# Interface substitutions in a minibinder against a DUF86 domain-containing protein

A leucine on the target's surface, touched by both helices of the starting binder, was the landmark of this largely helical site. The target was a DUF86 domain-containing protein from Actinomycetes, and the design was a 66-residue minibinder. All structures were predicted, and all changes in binding were computed from them rather than measured.

Target sequence: MRRDAVFLADIVLSADKVAAYLQGLSREHFGADELRQDAVIRHLSLIGEAASSISEETRAQRPDIPWRLVRGMRNMLIHQYFDVDLDIVYNTATINVPVLAEQAIEFLDILDPELGEKLRGRDARADHSE

Starting binder sequence: MSVSEEIIEELEEIYEEMAEFMDELAEEEEDADEEDKEEYSRLLYALMELLMSLQIIIYRLRKAMQ

Predicted starting complex, target first:
Amino acid sequence: MRRDAVFLADIVLSADKVAAYLQGLSREHFGADELRQDAVIRHLSLIGEAASSISEETRAQRPDIPWRLVRGMRNMLIHQYFDVDLDIVYNTATINVPVLAEQAIEFLDILDPELGEKLRGRDARADHSE
Amino acid sequence: MSVSEEIIEELEEIYEEMAEFMDELAEEEEDADEEDKEEYSRLLYALMELLMSLQIIIYRLRKAMQ
Repeated sequence: MRRDAVFLADIVLSADKVAAYLQGLSREHFGADELRQDAVIRHLSLIGEAASSISEETRAQRPDIPWRLVRGMRNMLIHQYFDVDLDIVYNTATINVPVLAEQAIEFLDILDPELGEKLRGRDARADHSE
Repeated sequence: MSVSEEIIEELEEIYEEMAEFMDELAEEEEDADEEDKEEYSRLLYALMELLMSLQIIIYRLRKAMQ
């Protein structure tokens, strides 16, 4: 239960990294930037791994979240038979991941409201106001 | 049930049918020869991208109804 909330937080944090790496970057420029490609692929894989670690009982509370697809991302992005398709990586990172992050933070607010609040930056303001 | 909700439910059914088809292909890939495994893997990769796109459409349609 509490470990599941940590895995949801990991999804949100990795999604934030993906957004930061892609901040305003076109598909063309992404295709020329191997370091960002590797960083994005790594965090997509971490998202899939975190989703796989969440219990079935917890996943059943939000069946609208595409758990099967998210858990499969690591295996599909790291494939021994062919190079990863950068169009798929870019589209997943720019389209699917932001939606998943919204779903994950909404669900985290239910499972562990305090941790959800920390991810929204409230602890930074509390520290500042002292 | 509204027309919009009926359409969204139909899209969700299509999503589930395609996901089941993807499961069947994954089982076939396990038993395939090495050459066929690569082809199955490409098909599974494409299906995953299609399902991710369909899920986004369904998500956005349901949000619009709220």

Each step modified the best design so far, termed the parent. All substitutions were in the binder.

## Along the second binder helix

Step 1 introduced I56T where isoleucine had rested against target I95, N96 and V99. With threonine in place, the target was predicted to be engaged better than by the starting design, and the variant became the parent. T56 still touched V99 and hydrogen-bonded to N96, as binder S53 now did too. Threonine probably suited this mixed surface by offering a hydroxyl to the amide and a methyl to the valine.

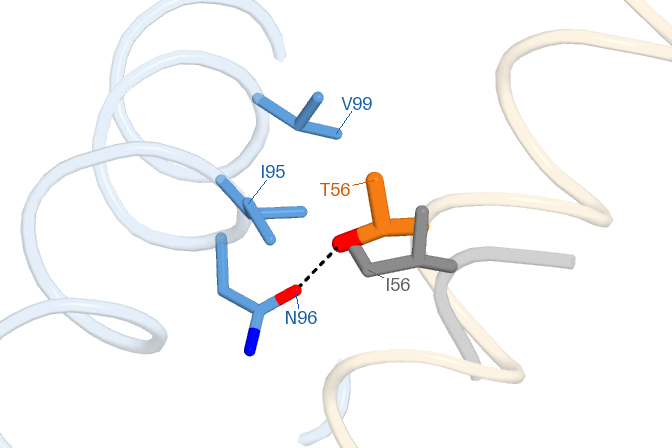
I56T beside target I95, N96 and V99, with the old side chain in gray, the new one in orange and target residues in blue. Only one of the repeated predictions is pictured each time, with dashes for its possible hydrogen bonds; the discussion ignores those that don't recur across predictions.

Step 2 tested S41N at a serine that touched and hydrogen-bonded to target H79. The computed verdict was neutral, and the parent was retained. N41 had no persistent partner, suggesting that the H79 contact had contributed little.

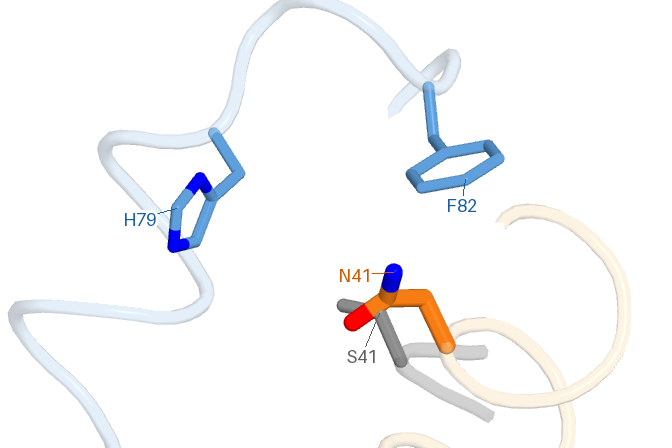
S41N with target H79 and F82.

Step 3 combined D23Q/E49P/M52N. On the first helix, D23 had formed a salt bridge with target R68; on the second, E49 had touched target I88, and M52 target L69, T92 and N96. The variant was predicted to bind far less tightly than the parent and was discarded. It could not be placed reliably on the target. Proline may have distorted the helix, and asparagine may have spoiled a nonpolar contact, but the individual effects were not separable.

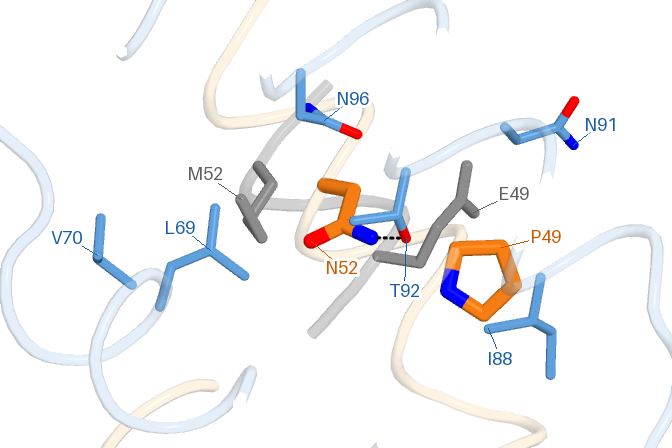
M52N and E49P with target L69, V70, I88, N91, T92 and N96.

In step 4, Q55N shortened a side chain lying against target P66. Relative to the parent, the variant was expected to be the stronger binder, and it was carried forward. N55 kept that contact and hydrogen-bonded to the backbone of target D64, as glutamine had in the starting design. The shorter, less flexible amide may have held this bond more readily.

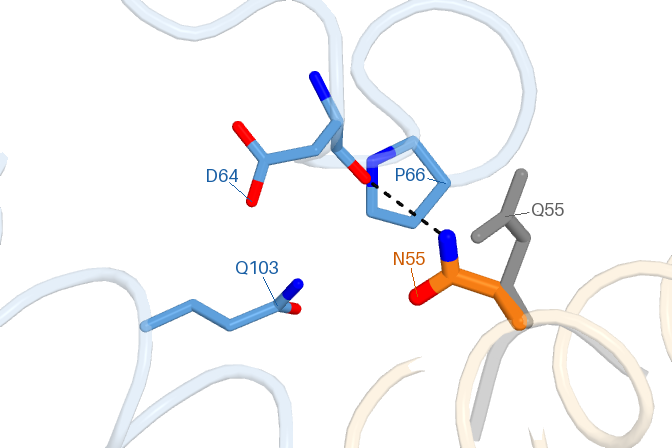
Q55N with target D64, P66 and Q103.

Step 5 made L44I at a leucine that only grazed target M76. With isoleucine there, modelled engagement matched that of the parent, which was kept. I44 made no lasting contact, consistent with a peripheral position.

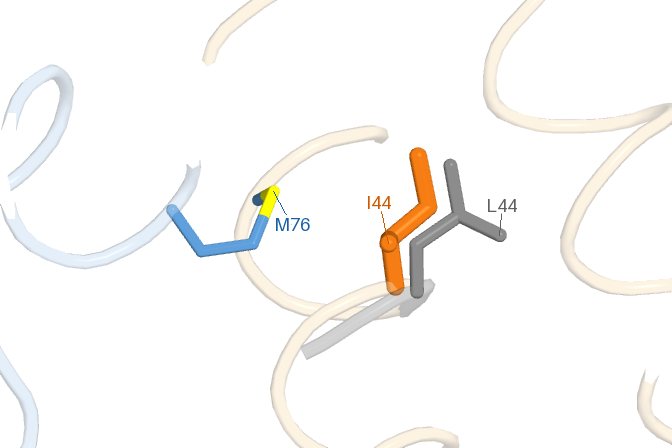
L44I beside target M76.

Step 6 paired S41N/Y45W. In this parent, S41 only brushed target M76, while Y45 lay against target M76, L77 and I88. The computed result was a gain, and both substitutions were adopted. W45 preserved those contacts, and both new residues hydrogen-bonded to target Q80; binder N55 also gained a bond to target Q103. The larger indole plausibly covered the hydrophobic patch better. S41N alone had been neutral in an earlier parent, which pointed to tryptophan without excluding a joint effect.

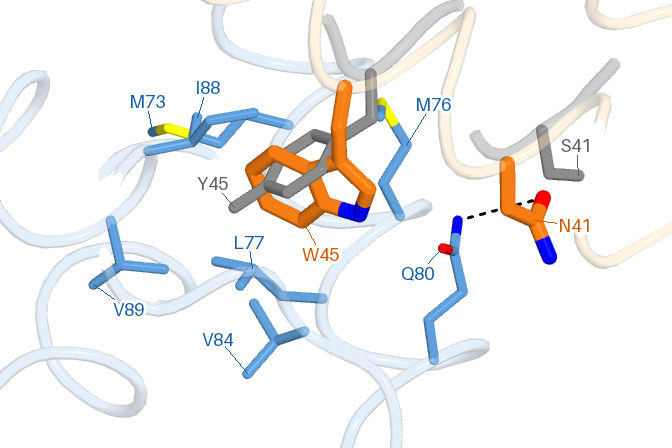
Y45W and S41N with target residues including M76, L77, Q80 and I88.

Step 7, T56I, replaced the threonine that hydrogen-bonded to target N96 and touched V99. Predicted binding was far weaker than the parent's, so threonine stayed. I56 contacted target I95, N96 and V99, but the bonds from binder positions 53 and 56 to N96 disappeared, although the backbone of binder M52 gained one. Together with step 1, this suggested that a polar side chain facing N96 mattered more than extra nonpolar surface.

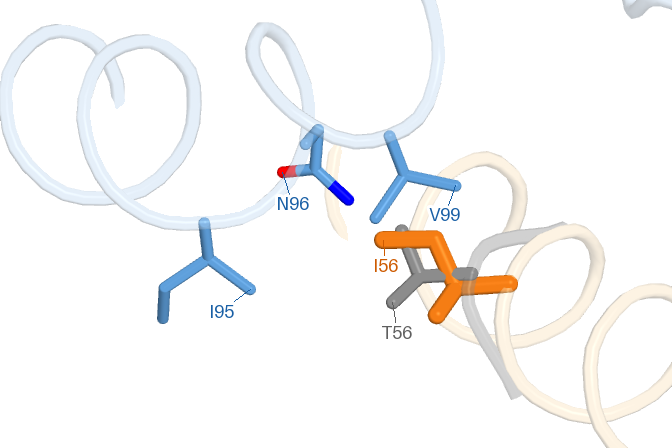
T56I with target I95, N96 and V99.

## Around the rim of the site

In step 8, E49G removed a side chain that touched target I88 and hydrogen-bonded to N91. This made no appreciable difference to modelled complex formation, and the parent stood. G49 scarcely reached I88, while binder W45 gained contacts with target D85 and V89, and binder N41 bonded to the backbone of target D83. These adjustments may have offset the lost interactions.

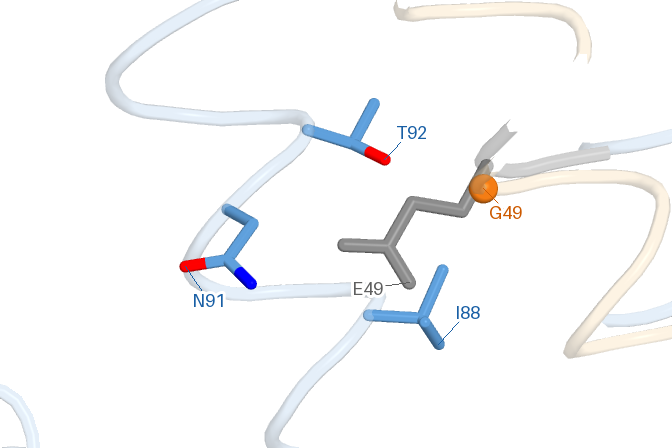
E49G with target I88, N91 and T92.

Step 9 placed E20Y on the first helix, where glutamate had made only glancing contact with target R68. The variant was predicted to be about as good a binder as the parent and was not retained. Y20 was equally marginal, so its ring apparently added little buried surface.

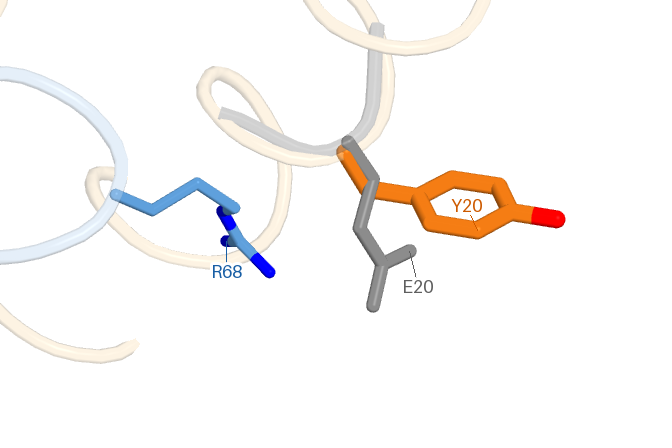
E20Y beside target R68.

Step 10 introduced R60W late in the second helix, where arginine had skimmed target I95 and V99. With tryptophan in place, the target was predicted to be engaged about as well as before, leaving the parent unchanged. W60 settled against V99, but binder Y59 lost its hydrogen bond to target E102, possibly cancelling any benefit.

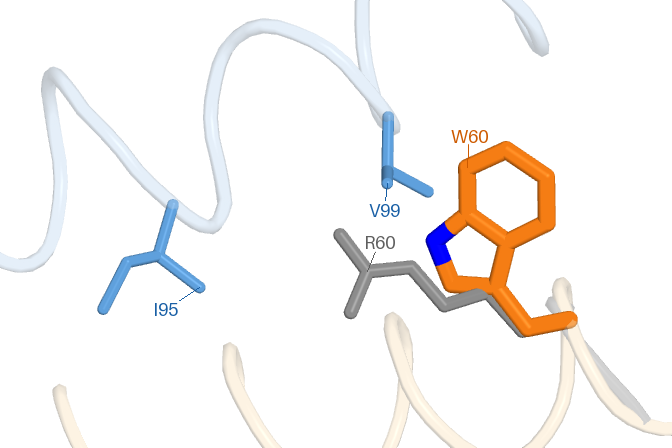
R60W with target I95 and V99.

Step 11 tested Y59R. The tyrosine had lain across target V99, E102, Q103 and E106, hydrogen-bonding to both glutamates. The computed verdict was a large loss, and Y59 was kept. R59 formed salt bridges with both glutamates but approached the positive charge of target R62, and binder S53, N55 and T56 each lost an interaction. Charge pairing apparently could not compensate for the missing ring and the nearby repulsion.

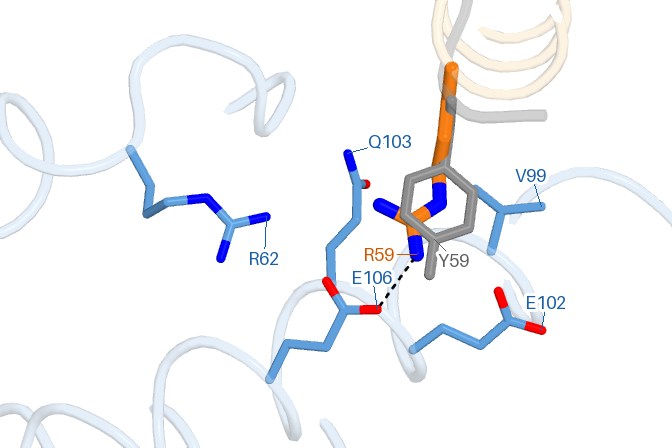
Y59R with target R62, V99, E102, Q103 and E106.

## The hydrophobic patch and its flanks

Step 12 combined W45T/K63E. W45 had covered target M76, L77 and I88 and bonded to Q80, while K63, near the binder's C-terminus, had paired with target E106. The variant was predicted to bind less tightly than the parent and was dropped. T45 reached only M76 and I88, and E63 sat near the like-charged target E102. Reduced packing, the charge reversal or both could have been responsible.

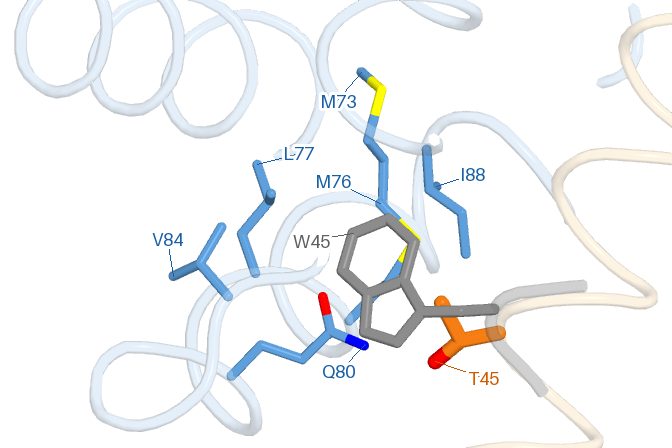
W45T with target residues including M76, L77, Q80 and I88.

Step 13 made M52L in the middle of the interface, where methionine had contacted target L69, V70 and N96. Predicted complex formation was essentially unaffected, and methionine remained. L52 gave up V70 but kept the other partners, so a different aliphatic side chain seemed sufficient.

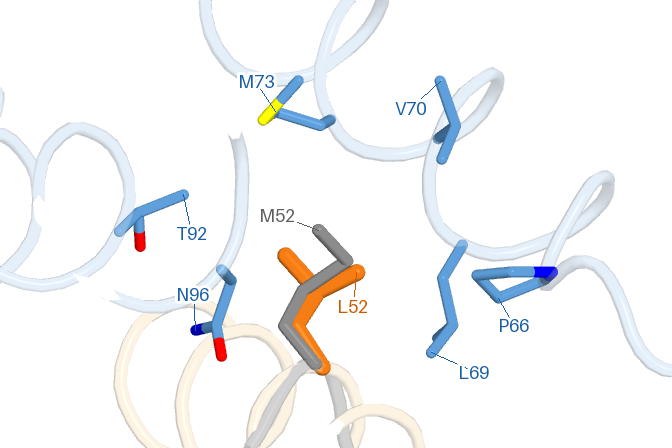
M52L with target residues including L69, V70 and N96.

Step 14 introduced A19V/M22F/E49G. On the first helix, A19 had lightly touched target R68 and M22 had rested on target L69; E49 still contacted target I88 and N91. Against the parent, the variant was expected to be the stronger binder, and it took over. V19 met R68 and L69, F22 reached target G72 and M76, and G49 only brushed I88. Because E49G alone had been neutral in the same parent, the gain probably involved one or both first-helix substitutions. Valine added nonpolar bulk, and the absence of a side chain at G72 plausibly left room for a flat ring.

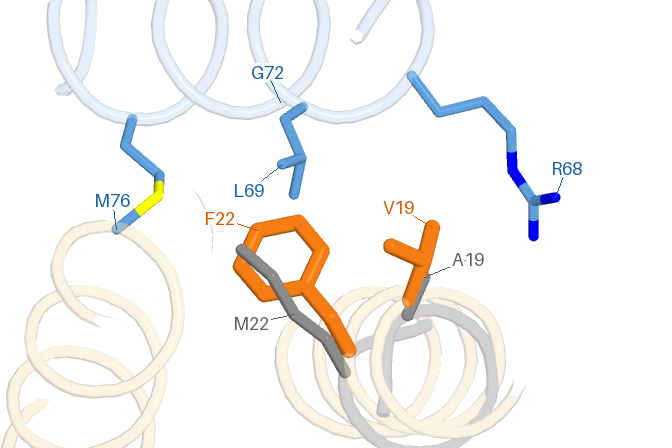
M22F and A19V with target R68, L69, G72 and M76.

Step 15 applied M48L/S53N/I57V to the second helix. M48 had lain against target L69, G72 and M73, S53 had hardly reached target N96, and I57 had lacked a regular partner. With these substitutions, modelled engagement was better than the parent's, and all were carried forward. L48 contacted L69 and M73, N53 hydrogen-bonded to N96, and V57 remained unengaged. Binder F22 also gained contact with L69, and binder Y59 recovered its bond to target E102. The added hydrogen bonds or a closer fit around L69 may have helped, but no substitution was tested alone.

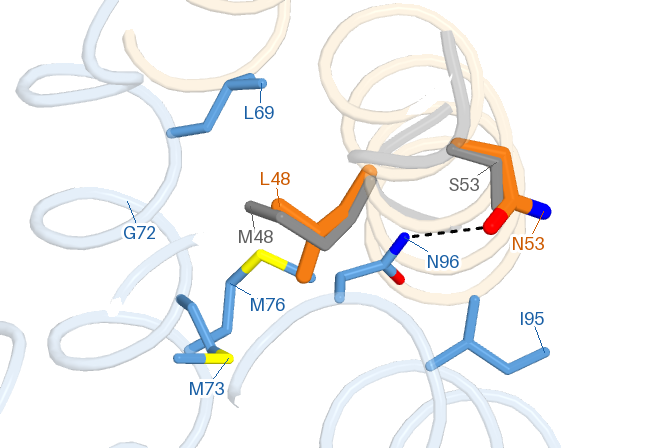
M48L and S53N with target residues including L69, G72, M73 and N96.

Step 16 combined E38M/L48F/Y59L. E38 had touched target F82, L48 target L69 and M73, and Y59 target V99, E102, Q103 and E106. The computed outcome was a large loss, and the parent was retained. M38 still met F82, and F48 extended to target M76, I88 and T92, but binder W45 and M52 lost contacts. L59 made only faint contacts and no hydrogen bonds. Removal of the tyrosine was a likely cause, in line with step 11, although crowding by F48 could also have contributed.

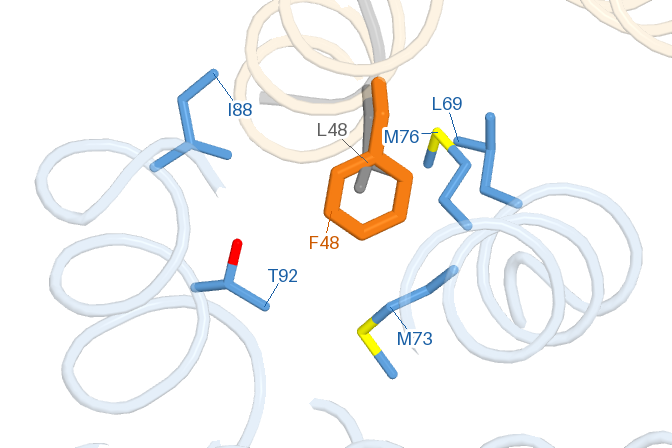
L48F with target L69, M73, M76, I88 and T92.

## The interface as a whole

The best design came from step 15 and was predicted to bind far better than the starting binder. It carried A19V/M22F/S41N/Y45W/M48L/E49G/S53N/Q55N/I56T/I57V.

Final binder sequence: MSVSEEIIEELEEIYEEMVEFFDELAEEEEDADEEDKEEYNRLLWALLGLLMNLNTVIYRLRKAMQ

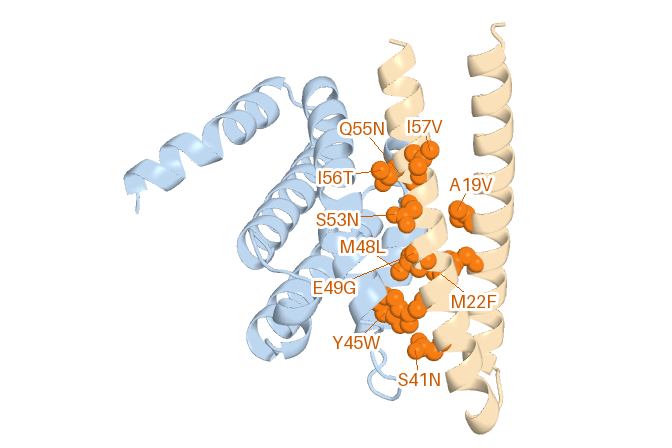
The final complex, with the target in pale blue, the binder in pale orange and side chains that differ from the start as orange spheres.

The predictions favored a nonpolar binder face over target L69, M73, M76 and I88. This was supplied by Y15, V19 and F22 on the first helix and W45, L48, L51 and M52 on the second, with leucine also tolerated at position 52. Beside it, they favored short polar side chains: T56 and N53 toward target N96, and N55 toward the backbone of target D64. Of these, T56 and N55 were supported by single substitutions. Binder position 59 was best served by tyrosine, which combined ring packing with hydrogen bonds to target E102 and E106. Complementary charges lined the edges, with binder E16 and D23 facing target R68 and binder K63 facing target E106.

The predictions disfavored isoleucine at binder position 56 and arginine at 59. They also disfavored combinations that put proline in the second helix and a polar residue at 52, shrank W45 while reversing the charge at 63, or enlarged L48 while removing Y59. Single substitutions at the marginal positions 20, 44 and 60 brought no predicted benefit.